Mutating an antibody against Group-specific protein

The target is Group-specific protein: MQSTEAHMKEKQRREKIEIIFSHRVKGENFFHGYSYKWKNIVYQNYNRIQQKELEIEQLISKMEKEGIRFTQHRSLIHYPVIDFVKYIAKIYKEPLEIK

The starting antibody Fv, numbered sequentially along each chain, is: VH: EVQLVQSGAEVKKPGASVKVSCKASGYTFTNYEIHWVRQAPGQGLEWIGGILPLLVLIKYRRKFQGRVTMTADTSTSTVYMELSSLRSEDTAVYYCTRPRGLDPFSPPAYWGQGTLVTVSS VL: DVQVTQSPSSLSASVGDRVTITCRSSQSISYESLKKRFSWYLHKPGKAPQLLIYGASTRASGVPDRFSGSGSGTDFTLTISSLQPEDFATYYCLQREYGSATFGQGTKVEIK

Predicted starting complex, target first:
């Protein structure tokens, strides 16, 4: 019973992660390379964004420091990033106010 | 030189629609948001909505959701705002405006000449 | 939606007076984040709004130095140090958000 419940929770968690990383935002082409790299940086910092501990501009700076290259002007990168953060919040059914 | 040139004045009956154009020149059209702002007689400035042509990303003030449609035509560098189900309180001067720069919080700095829309019975 | 509360709604003043106008944001974020979003406009009938101050305290190009902006917490102030005849107009604050903007209600500055 408890082992079966834990197995079902883990399955649901993996399914949400797959749905999140499969999602395409407007402006996916603003990033060079594989989309999972910048999306992973967003996902790993989502809780800090949701809790207003990290700003979107700081997250974009983290992407630059981790070697993510942009195909567009740096000032435009917030558009796809915000769209993806909002999608994560939608999947987890959590409130979101972006600073 | 950045310029925003709007279509001419309109007179409409209640229940009709109006479509105002805003032709941009002097900059890279797709990269900048275009916002619409109105002022009714004796009232303050009211933000209606904005569009980023590059991604066709659009936001409307909640009050106008369902009555306003914004579109962009990159081939003519023109943004349109259509307001439907017009009421007498929609009588106003409508402005299009572009932010000063590309940064996310850049303030409106370039303005069209305004378009008077009059809604009368 | 963000609410921006501007006061007073009107004031009467004489040439040479010091005038202050305030705006308050409903948004609960740090002042350092909020100040990037705040600007002030002058508006006269028949003309487009004119940007005076952006980033809470930076004067736009060509704006006389009698105009200054400041703020703390969620409160922002436009100050006109010595009112001139051309300054009788309606003033607005504006708060930007990602992809959107919210004006204050406006302050009409009239000749006493």

All structures and outcomes here are computed predictions, and no binding has been measured.

1. What happens with light-chain S28→E/S33→A, both in CDR-L1? The modelled interaction gets weaker than that of the starting design, which remains the baseline. Position 28 only grazes target K52 either way. Alanine at 33 touches target K99 but lacks the hydroxyl that hydrogen-bonded to target E55, and light-chain R37 loses its bond to the K99 backbone. These lost bonds may explain the decline.

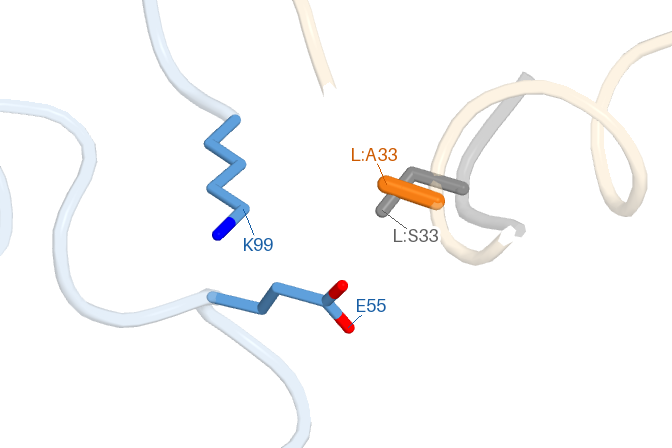
Light-chain S33→A is shown with the old side chain in gray, the new one in orange, and target E55 and K99 in blue. Each close-up shows one of several predicted models, with close polar atoms joined by dashes; the text counts only contacts that most of the models share.

2. How does heavy-chain L102→F in CDR-H3 fare alongside light-chain S33→G? It comes out far behind in the prediction. In the baseline, the leucine rests against target H73 and the serine bonds to target E55. The mutant cannot be placed reliably, so neither the added bulk nor glycine's flexibility can be singled out.

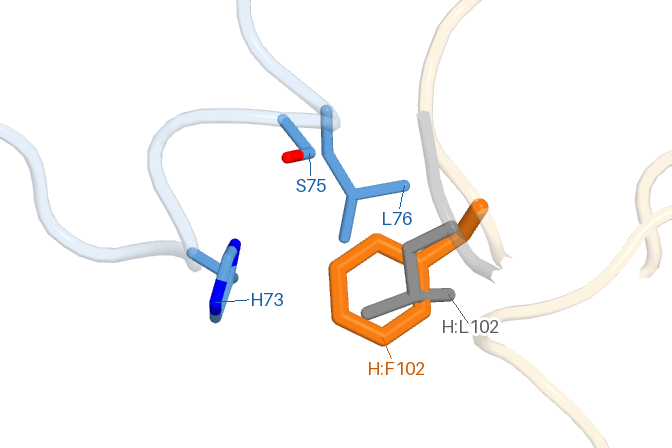
Heavy-chain L102→F is shown with target H73, S75 and L76.

3. What does light-chain I29→L/Y31→F do in CDR-L1? The calculation favors it, making it the new baseline. Isoleucine had no stable contact, whereas leucine lies against target K52 and K99, perhaps because its different branching suits their long hydrocarbon stems. Light-chain R37 loses its bond to the K99 backbone. Position 31 has no lasting contact before or after, though an indirect contribution remains possible.

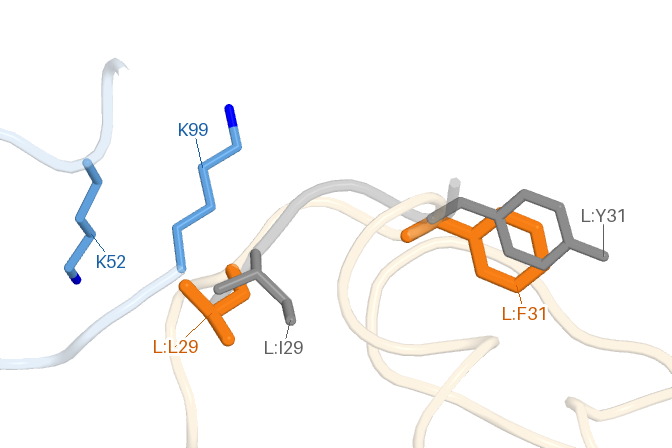
Light-chain I29→L/Y31→F appears with target K52 and K99.

4. Does heavy-chain L52→F in CDR-H2, with light-chain L29→S, help or hurt? The modelled interaction weakens. Phenylalanine keeps target Y79 and adds L76, but serine gives up target K52 and K99. Other light-chain residues pick up K99, while heavy-chain L55 leaves Y79 and light-chain K36 loses its salt bridge to target E55. The gains apparently fail to cover the losses.

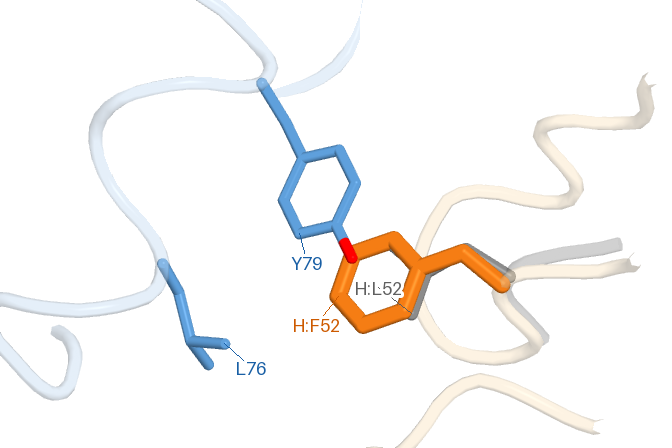
Heavy-chain L52→F is drawn beside target L76 and Y79.

5. What follows from light-chain Q27→R/Y98→F, in CDR-L1 and CDR-L3? This mutant is strongly disfavored by the calculation. Arginine loses glutamine's hydrogen bond to target E97. The tyrosine lay against target I56, H78, I82 and I98, while phenylalanine meets Y79 and I82. Contacts also rearrange elsewhere, and the light-chain K36 salt bridge breaks, so the missing hydroxyl is only one possible cause.

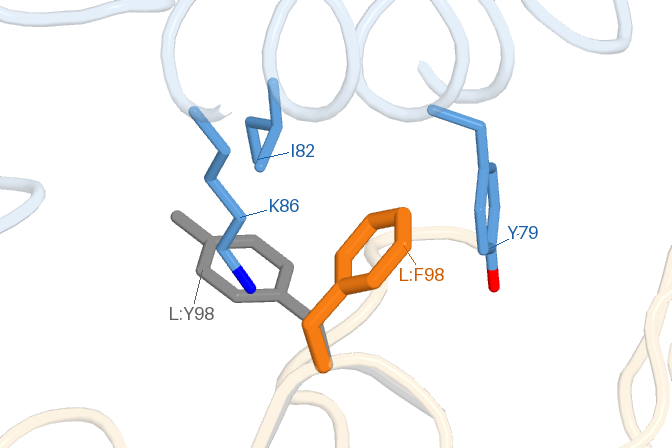
Light-chain Y98→F is shown with target Y79, I82 and K86, the old binder overlaid on the new pose.

6. Where does light-chain L29→I/S33→M land? It falls behind the baseline in the prediction. Methionine settles against target E55, which the serine now only brushes, but restoring isoleucine removes the contacts with target K52 and K99. This supports the idea that shape matters at position 29, since leucine and isoleucine are the same size.

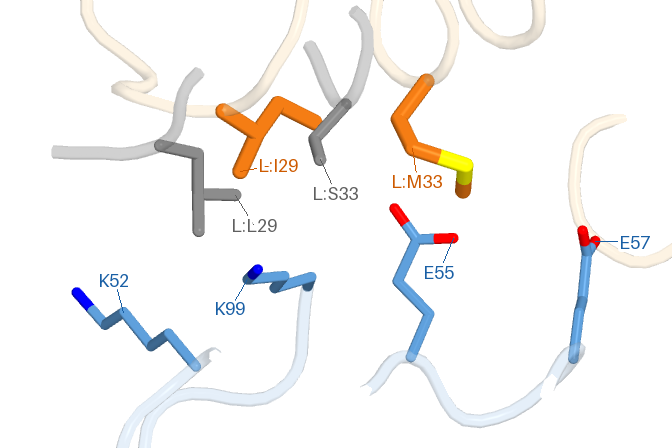
Light-chain L29→I/S33→M appears with target K52, E55, E57 and K99.

7. What comes of heavy-chain L55→G in CDR-H2 with light-chain Y98→V? The modelled interaction gets much weaker. The leucine spanned target K26, G27, F30 and Y79, and the tyrosine covered the patch around target H78 and I82. Shrinking both plausibly removes much of the buried surface, although no dependable arrangement emerges to confirm this.

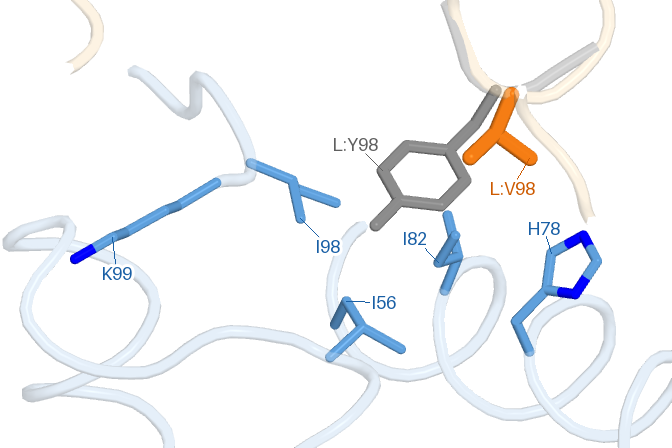
Light-chain Y98→V is overlaid on the earlier pose, with target I56, H78, I82, I98 and K99.

8. How about heavy-chain L54→D in CDR-H2 with light-chain L29→N? The calculation heavily disfavors the pair. The first leucine touched target F30, and the second target K52 and K99. The mutant's placement is uncertain, but a charged aspartate is probably a poor partner for a phenylalanine ring.

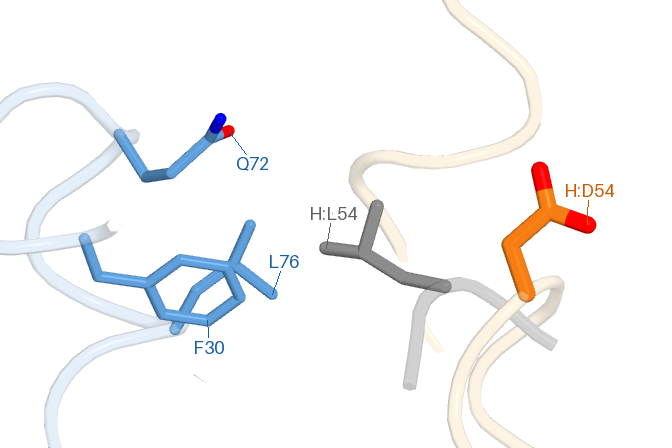
Heavy-chain L54→D is shown with target F30, Q72 and L76.

9. What is the effect of heavy-chain L52→W/L55→Y? The mutant trails far behind in the prediction. Both leucines touched target Y79, and two larger rings may crowd that spot. With no trustworthy model of the new complex, crowding remains a guess.

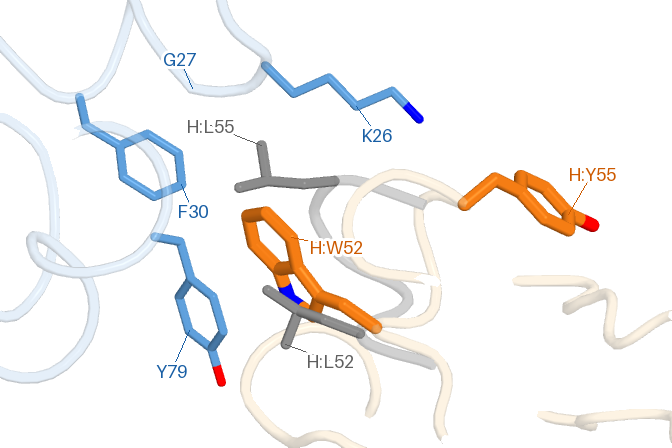
Heavy-chain L52→W/L55→Y is overlaid on the earlier pose, with target K26, G27, F30 and Y79.

10. How does heavy-chain L52→G perform with light-chain S33→T? The modelled interaction becomes far weaker. Glycine removes the side chain that met target Y79, while threonine adds a branch near target E55 and K99. The antibody finds no convincing position, so contacts cannot show which mutation matters more.

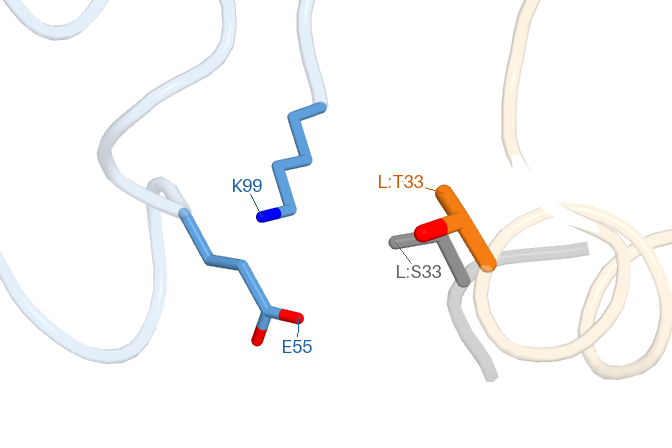
Light-chain S33→T is drawn with target E55 and K99.

11. What does heavy-chain E33→D/P104→A, in CDR-H1 and CDR-H3, bring? It is sharply disfavored by the calculation. Glutamate hydrogen-bonded to target Y79, and proline sat against target H78. Aspartate may be too short and alanine may loosen the loop, but the mutant complex is too uncertain to check either idea.

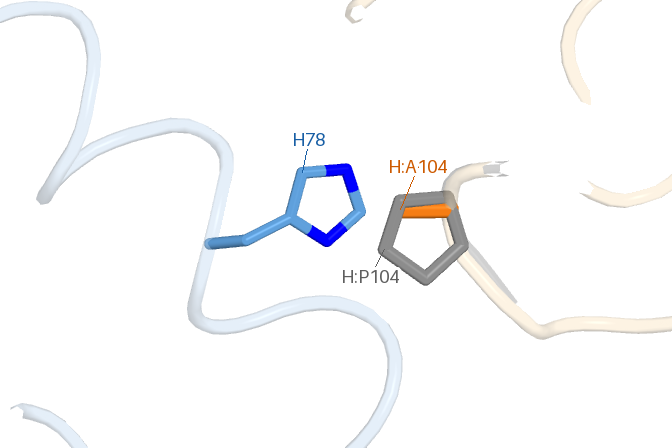
Heavy-chain P104→A is overlaid on the earlier pose beside target H78.

12. Does heavy-chain L57→R in CDR-H2, with light-chain L29→W, help or hurt? It comes out ahead in the prediction and becomes the baseline. Arginine gives up target K26 but keeps Y79 and forms a salt bridge with D83, despite the like charge of target K86 nearby. Tryptophan retains target K52 and K99 and reaches E97, while light-chain S33 gains a hydrogen bond to K99. Charge pairing, the broader ring or both could be responsible.

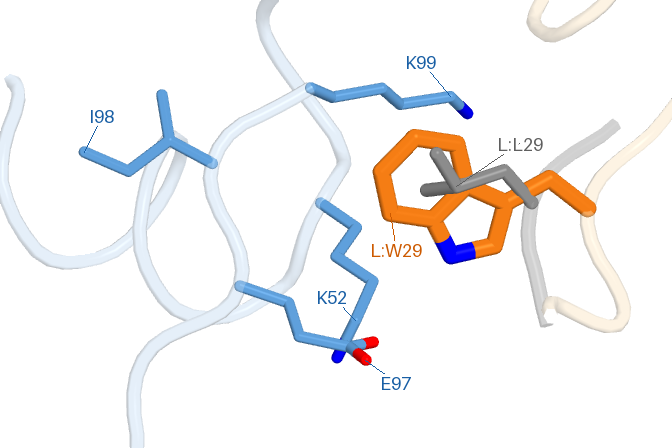
Light-chain L29→W appears with target K52, E97, I98 and K99.

13. What happens when heavy-chain L54→D joins light-chain K36→V in CDR-L1? The modelled interaction weakens greatly. Valine cannot reproduce lysine's salt bridge to target E55, and aspartate again replaces the leucine beside target F30. No reliable geometry results. Both mutants carrying this aspartate fare badly, which casts suspicion on it, though neither tests it alone.

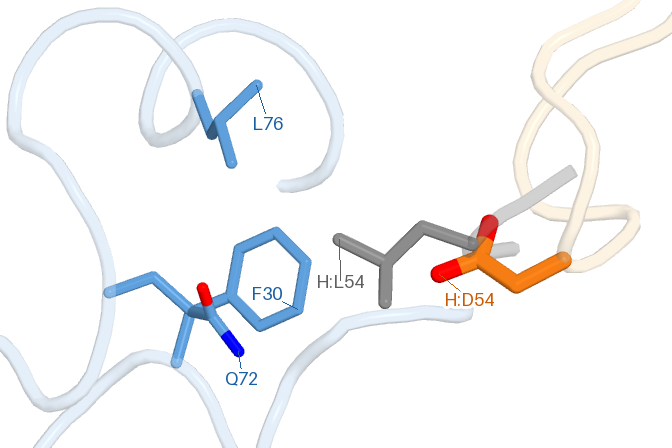
Heavy-chain L54→D is overlaid on the earlier pose, with target F30, Q72 and L76.

14. Where does heavy-chain L55→H/R57→K land? It ends up far behind in the prediction. Lysine preserves the contact with target Y79 and the salt bridge to D83, but histidine loses leucine's hold on target K26, F30 and Y79. Hydrogen bonds from heavy-chain V56 and light-chain R37 and Y98 also disappear. Position 55 therefore seems the likelier cause.

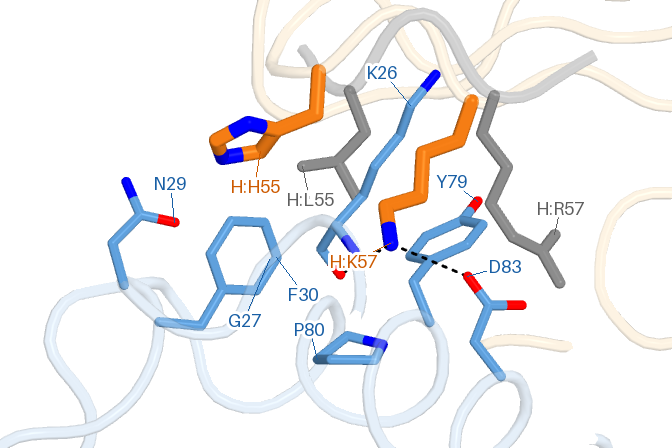
Heavy-chain L55→H/R57→K is shown with target residues including K26, F30, Y79 and D83.

15. What comes of heavy-chain V56→D/L102→M, in CDR-H2 and CDR-H3? The modelled interaction gets stronger, and both mutations are kept. Position 56 bonds to target K26 through its backbone, which aspartate preserves. Flexible methionine keeps target H73 and adds L76. The antibody also shifts: heavy-chain P104 and F105 reach target Y79 and I82 respectively, light-chain S30 bonds to target E97, and light-chain W29 leaves target K52 and K99. Heavy-chain R57 is no longer close to target K86. The benefit may lie in this wider rearrangement.

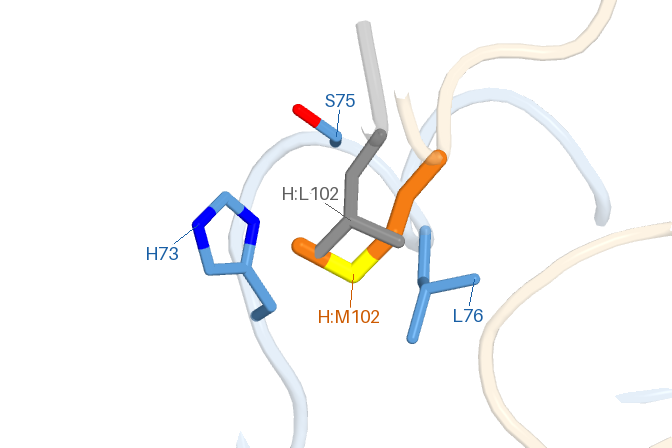
Heavy-chain L102→M is drawn with target H73, S75 and L76.

Mutant 15 is the best design overall, far ahead of the start in the prediction and with a confidently modelled interface. It carries heavy-chain V56→D/L57→R/L102→M and light-chain I29→W/Y31→F.

Its sequence is: VH: EVQLVQSGAEVKKPGASVKVSCKASGYTFTNYEIHWVRQAPGQGLEWIGGILPLLDRIKYRRKFQGRVTMTADTSTSTVYMELSSLRSEDTAVYYCTRPRGMDPFSPPAYWGQGTLVTVSS VL: DVQVTQSPSSLSASVGDRVTITCRSSQSWSFESLKKRFSWYLHKPGKAPQLLIYGASTRASGVPDRFSGSGSGTDFTLTISSLQPEDFATYYCLQREYGSATFGQGTKVEIK

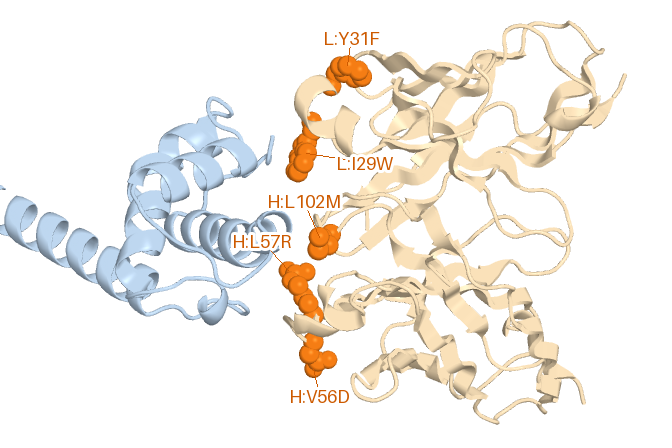
The whole final complex shows the target in pale blue, the antibody in pale orange, and side chains that differ from the start as orange spheres.

For this target, the predictions favor medium-sized hydrophobic side chains around its F30, L76 and Y79, supplied by heavy-chain L52, L54 and L55. Polar partners complete that patch, with heavy-chain E33 bonding to target Y79 and a positive residue at heavy-chain 57 pairing with target D83. Nonpolar heavy-chain M102, P104 and F105 cover the target stretch from H73 to I82. On the light chain, the favored design has a large side chain at 29 and hydrogen-bonding serines at 30 and 33 around target E97, R37 bonding to the backbone of target I98, and Y98 offering both a ring and hydrogen bonding near target Y79, I82 and D83.

The predictions argue against glycine or aromatic rings at heavy-chain 52 and 55, aspartate at heavy-chain 54, trimming heavy-chain E33 and P104, and replacing light-chain S33 or Y98. Because every mutant changes two positions, each single-position preference is an inference.